# Reading a minibinder interface on a DUF2185 protein

A phenylalanine juts from a strand of the target, a DUF2185 domain-containing protein from Bacteroidales. With a second phenylalanine, it forms an aromatic patch bordered by acidic loops. A 73-residue minibinder lays its first helix across this patch and pairs its first strand with the target's C-terminal tail.

Target sequence: MKLKEEQKNKSVLTTSYVLTNGSPVTFVLYDEDGDWQLFGEEDVTDDEDAYLVSVDEILEMEPALRKLPDLQPGQAATREKDSTRWFIVEEEK

Starting binder: STTTYRFQVGEKVIRLSITKDMSLAETAAFANFAPVALKLKKGKELTEQDLKNASPYKKEIEELIKEAKKVNQ

Backbone model:
Amino acid sequence: MKLKEEQKNKSVLTTSYVLTNGSPVTFVLYDEDGDWQLFGEEDVTDDEDAYLVSVDEILEMEPALRKLPDLQPGQAATREKDSTRWFIVEEEK
Amino acid sequence: STTTYRFQVGEKVIRLSITKDMSLAETAAFANFAPVALKLKKGKELTEQDLKNASPYKKEIEELIKEAKKVNQ
């Protein structure tokens, strides 16, 4: 699944740093349940709240996500914040 | 269930796992490690912020830094 092909109103999990501070999304997890988790570079503590946003909203806020490759459930991808080239994290099975 | 991810710089391989029961903070720490390991694989210098972001995996990052210095001369 490519995130840009997901249902526009589907909720995805992200952080306050991405939503409020505009931090670049540098890590994406497409988990085994088919849910998306998106992180920037900032540390998240127990005091940080998870935030749900729509696919449409996060694609508008972080255009680099439109270049996210096809991920299968359980795969993750990462990039440097100054690059739009994503790398799928290698799995050990 | 557990997914194990593989991060390689030169001959050094770091293996980290994500489980469904991990907290947001634990998943975010893994998320911060991944792009830092990628920078090292590319032979790039790390910033102080990169090191702070990867703090729960400080030992693993230091091992990759040593290997990156070796392969970059």

All structures and outcomes here are computed predictions, untested by experiment. Each trial mutates the current lead, the best design so far.

## The aromatic patch and nearby loops

Problem 1. Up, down or flat: how do K20P and A31L together affect predicted binding?

Solution. Sharply down. In the starting binder, loop residue K20 forms a salt bridge with target D33, and A31 on the first helix rests against target F27 and F39. The variant cannot be placed reliably on the target. Leucine may crowd the rings, and proline removes a charge, but the two effects cannot be separated.

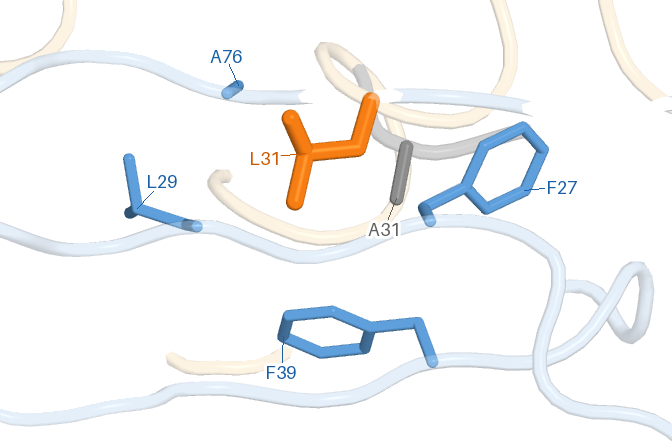
A31L beside target F27 and F39, with the old side chain gray, the new one orange and target residues blue. These views use one predicted model apiece and draw its polar contacts as dashes; the discussion ignores those that don't recur across predictions.

Problem 2. N32Y: good idea or bad idea for binding?

Solution. Bad idea; predicted binding drops. Helix residue N32 hydrogen-bonds to the backbone of target E41. Tyrosine still touches E41 but loses the bond, suggesting that a compact polar side chain suits this loop better.

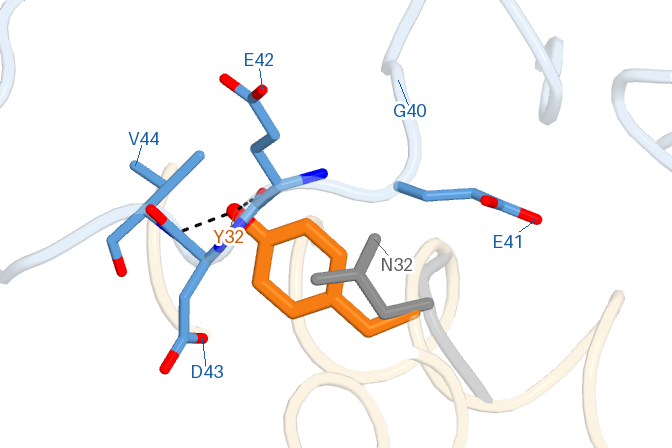
N32Y beside the target loop from G40 to V44.

## The strand along the target's tail

Problem 3. Does T3R bring stronger predicted binding than the current lead has?

Solution. Yes, stronger binding is predicted. On the binder's first strand, T3 hydrogen-bonds to target E32 and touches E91. Arginine forms salt bridges with both and hydrogen-bonds to the backbone of target P73 and G74. Its reach and charge plausibly suit this acidic corner, though neither is shown to be the cause. T3R is carried forward.

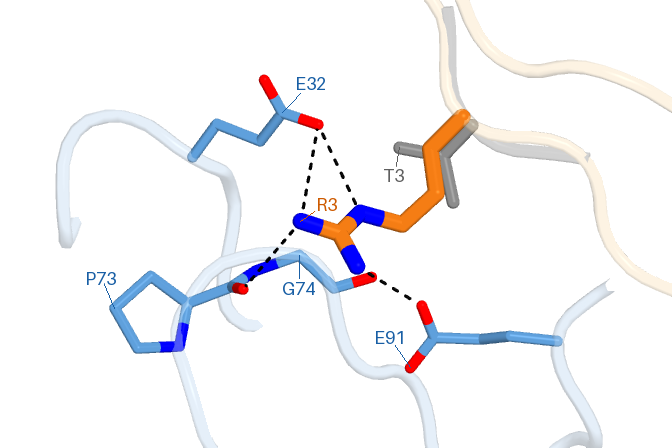
T3R among target E32, P73, G74 and E91.

Problem 4. Statement: R6H with K42R would impair recognition of the target. True?

Solution. True, predicted recognition suffers. Strand residue R6 forms salt bridges with target E90 and E92. Histidine, shorter and mostly uncharged, keeps the backbone bond to E90 but loses those bridges. At helix position 42, arginine preserves lysine's contacts with target E80 and F87. R6H is thus the likelier cause, although it is not tested alone.

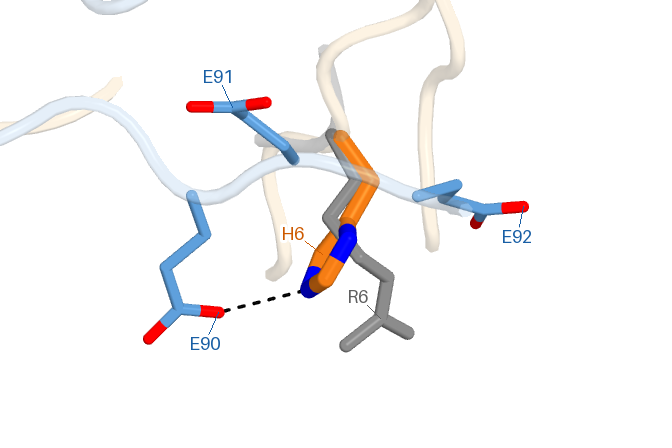
R6H alongside target E90, E91 and E92.

Problem 5. Is Y5R likely to reinforce the modelled interaction?

Solution. No, it is predicted to undermine it severely. Strand residue Y5 lies against target V89 and E91 and hydrogen-bonds to the G74 backbone. Arginine keeps these contacts and adds a salt bridge to E91, so they do not explain the loss. The aromatic ring may supply a fit that a flexible chain cannot.

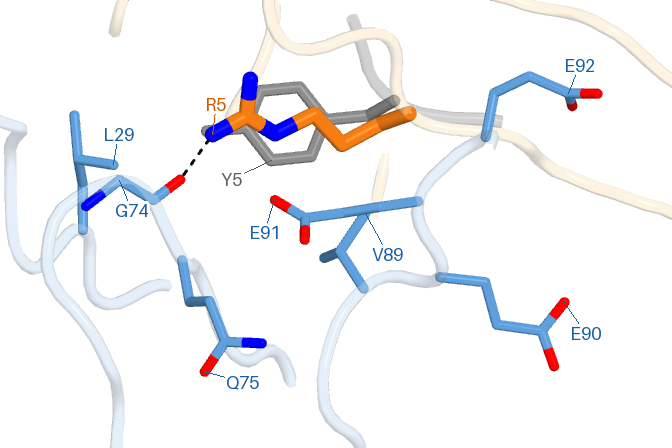
Y5R near target L29, G74, V89 and E91.

## The helix face and neighboring strand

Problem 6. Is the A31W variant predicted to be a poorer binder than the current lead?

Solution. Yes, far poorer in the prediction. The binder's A31 nestles against target F27 and F39, whereas tryptophan yields no dependable bound structure. Because this mutation stands alone, it supports the inference that position 31 has little room to spare.

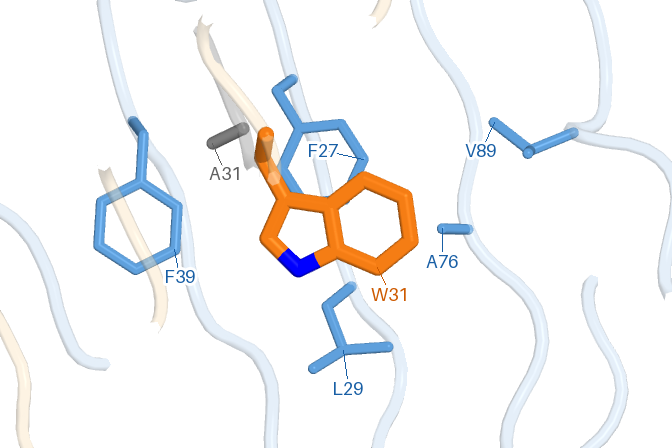
A31W with target F27, L29, F39, A76 and V89.

Problem 7. Up, down or flat: where does predicted binding go with S23N and A28W?

Solution. Down. Binder loop residue S23 only grazes target D47, and asparagine finds no lasting contact. On the helix, A28 sits against target F39 and V44. Tryptophan also reaches E41 through D43 and bonds to the G40 and E42 backbone, but binder N32 loses its bond to E41. More contact need not mean a better fit, though neither mutation can be blamed individually.

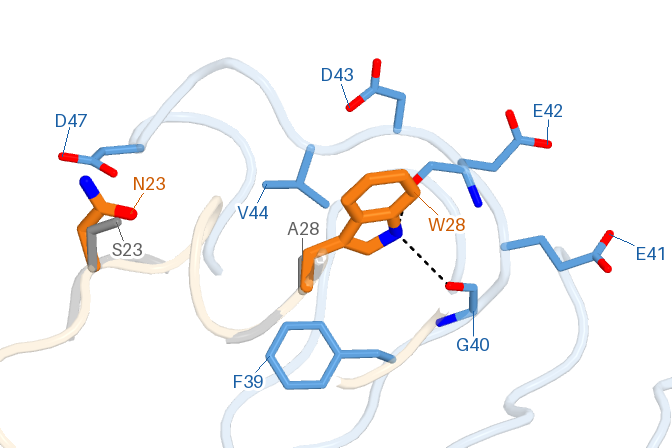
A28W and S23N with target F39 through V44 and D47.

Problem 8. How about R3I: good idea or bad idea for binding?

Solution. Neither, really; predicted binding holds steady. Isoleucine on the binder's strand still touches target E32, G74 and E91, without arginine's salt bridges and hydrogen bonds. Filling this corner may therefore matter as much as charge. The current lead keeps R3.

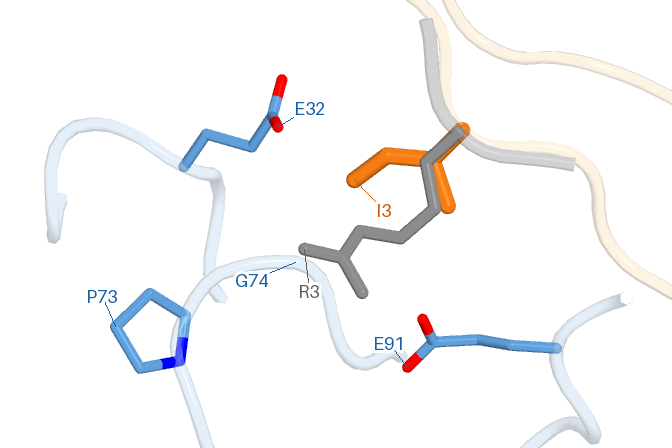
R3I among target E32, P73, G74 and E91.

Problem 9. Do P35L and A37V bring stronger predicted binding than the current lead has?

Solution. Yes, computed binding strengthens. In the binder's first helix, P35 only brushes target T78 and R79, while leucine rests against E41 and E80. Replacing proline may also steady the helix. Position 37 has no stable target contact before or after. Elsewhere, binder L24 gains target T15 and E48, and binder N32 leaves E41 and is now bonded to the E42 backbone. Credit cannot be divided between the mutations, and both are carried forward.

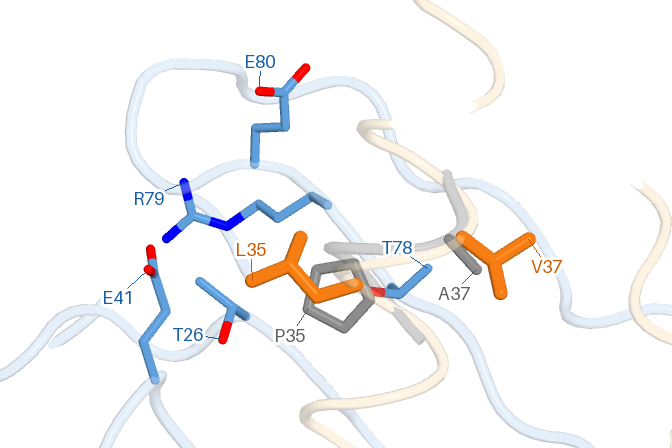
P35L and A37V with target T26, E41, T78, R79 and E80.

Problem 10. Statement: Y5E with A31R would impair recognition of the target. True?

Solution. True, predicted recognition is greatly impaired. Binder Y5 lies on target V89 and binder A31 on the aromatic patch, but the variant has no trustworthy placement. Glutamate would face the acidic tail, and arginine would bring bulk and charge against the rings. Either could be responsible.

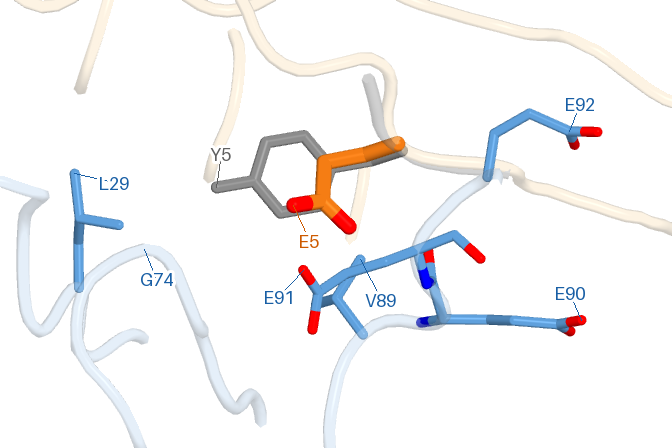
Y5E, overlaid on the earlier design's pose, near target G74, V89 and E91.

## The acidic rim and the center it surrounds

Problem 11. Are R3T and K39R likely to reinforce the modelled interaction?

Solution. No, it is expected to stay much as it is. Threonine on the binder's strand gives up salt bridges to target E32 and E91, though it hydrogen-bonds to E32. At helix position 39, arginine keeps lysine's bridge to target E41 and adds E80, while binder K42 loses its own E80 bridge. Gains and losses may cancel, and neither mutation is kept.

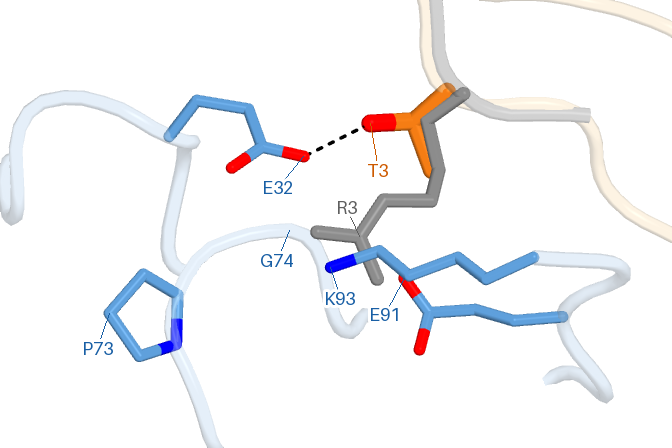
R3T near target E32, P73, G74 and E91.

Problem 12. Is the L24I variant predicted to be a poorer binder than the current lead?

Solution. No, it is modelled as an equivalent binder. Near the start of the helix, both side chains touch target T15, F39, E48 and A50. Isoleucine trades V44 and D49 for L13, so this hollow seems to accept either hydrophobic shape. L24 stays.

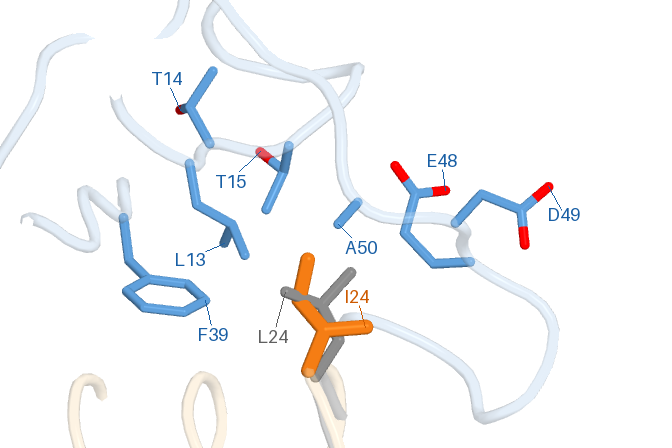
L24I among target L13, T15, F39, E48 and A50.

Problem 13. Up, down or flat: how do R3T and K44E affect predicted binding?

Solution. Flat. Strand position 3 again loses its salt bridges, and binder loop position 44 swaps a bridge to target E80 for a like-charge encounter. Binder R6 also loses its bridges to the tail. These contacts do not explain the unchanged result, though exposed charge pairs often contribute little in water. Neither mutation is kept.

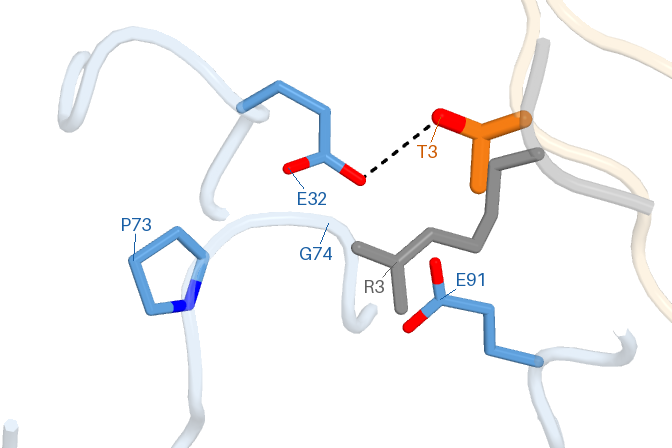
R3T beside target E32, P73, G74 and E91.

Problem 14. A25N: good idea or bad idea for binding?

Solution. Neither; predicted affinity is about the same. At this helix position, alanine and asparagine both meet target V44, T45 and D46. The amide adds no hydrogen bond to the target, and binder R6 and L24 shed some contacts at no evident cost. A25 remains.

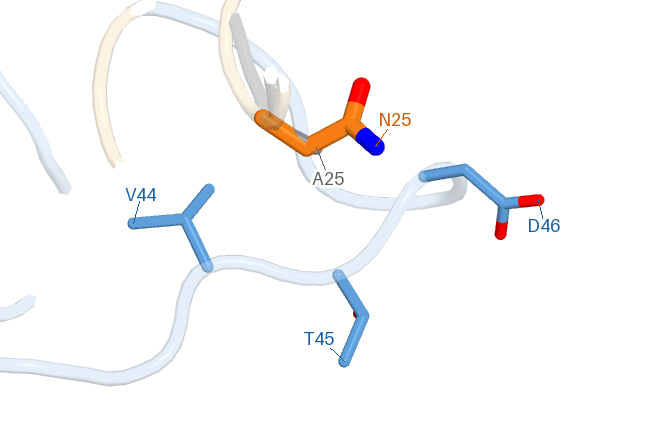
A25N next to target V44, T45 and D46.

Problem 15. Does T4Y bring stronger predicted binding than the current lead has?

Solution. No, computed binding roughly matches it. Strand residue T4 pairs backbone to backbone with target E92 and also leans against it. Tyrosine retains only the backbone bond, which is probably what this position mainly supplies. T4 stays.

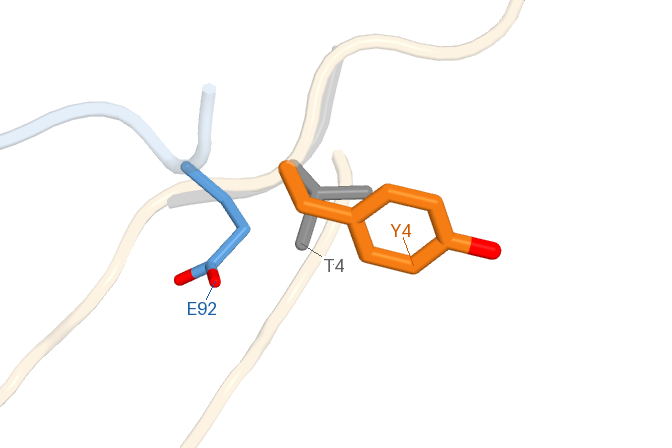
T4Y beside target E92.

Problem 16. Is the variant with A31Y and L38W predicted to be a poorer binder than the current lead?

Solution. Yes, it is modelled as much poorer. On the binder's helix, A31 meets target F27 and F39, and L38 meets T78, R79 and F87. With both enlarged, no reliable complex emerges. Crowding at 31 would fit every other substitution there, while the effect of L38W alone remains unknown.

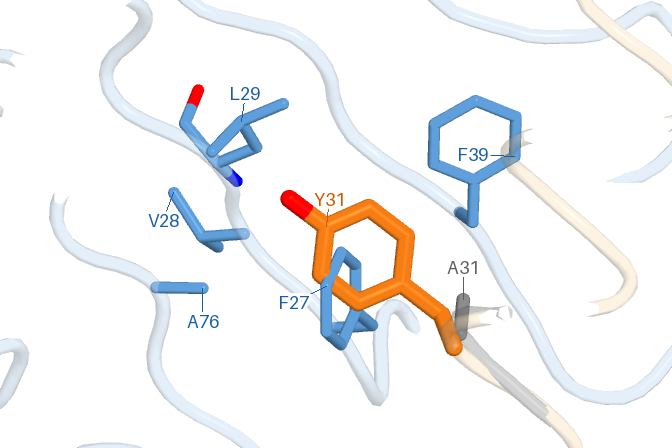
A31Y, overlaid on the earlier design's pose, near target F27, L29 and F39.

## The whole interface

The best design carries T3R, P35L and A37V and is predicted to bind far better than the starting one.

Final binder: STRTYRFQVGEKVIRLSITKDMSLAETAAFANFALVVLKLKKGKELTEQDLKNASPYKKEIEELIKEAKKVNQ

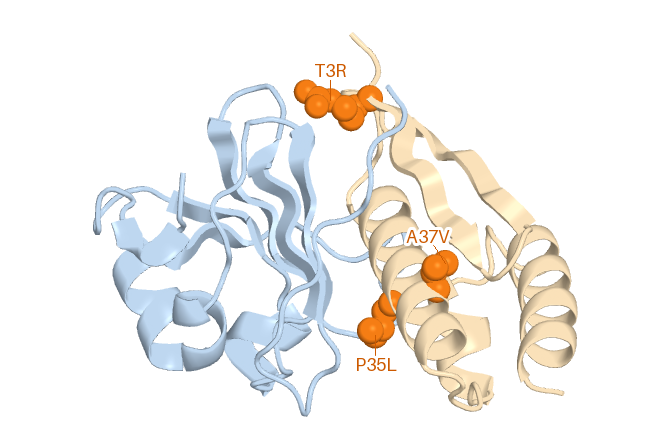
The final complex, with the target pale blue, the binder pale orange and the side chains changed by T3R, P35L and A37V as orange spheres.

The predictions favor a helix lying close against target F27 and F39, with alanine at binder position 31 and probably at 28. Around that center, they favor leucine or isoleucine at 24, asparagine over tyrosine at 32, and L35 together with V37.

Along the target's tail, they favor backbone pairing through binder positions 4 and 6, tyrosine at 5 and probably arginine at 6. Position 3 accepts arginine or isoleucine, and even threonine in some combinations, while 4 and 25 tolerate the alternatives tried. Avoid bulk at 31 and charge in place of Y5, and do not expect an added salt bridge to improve predicted binding simply because the target is acidic.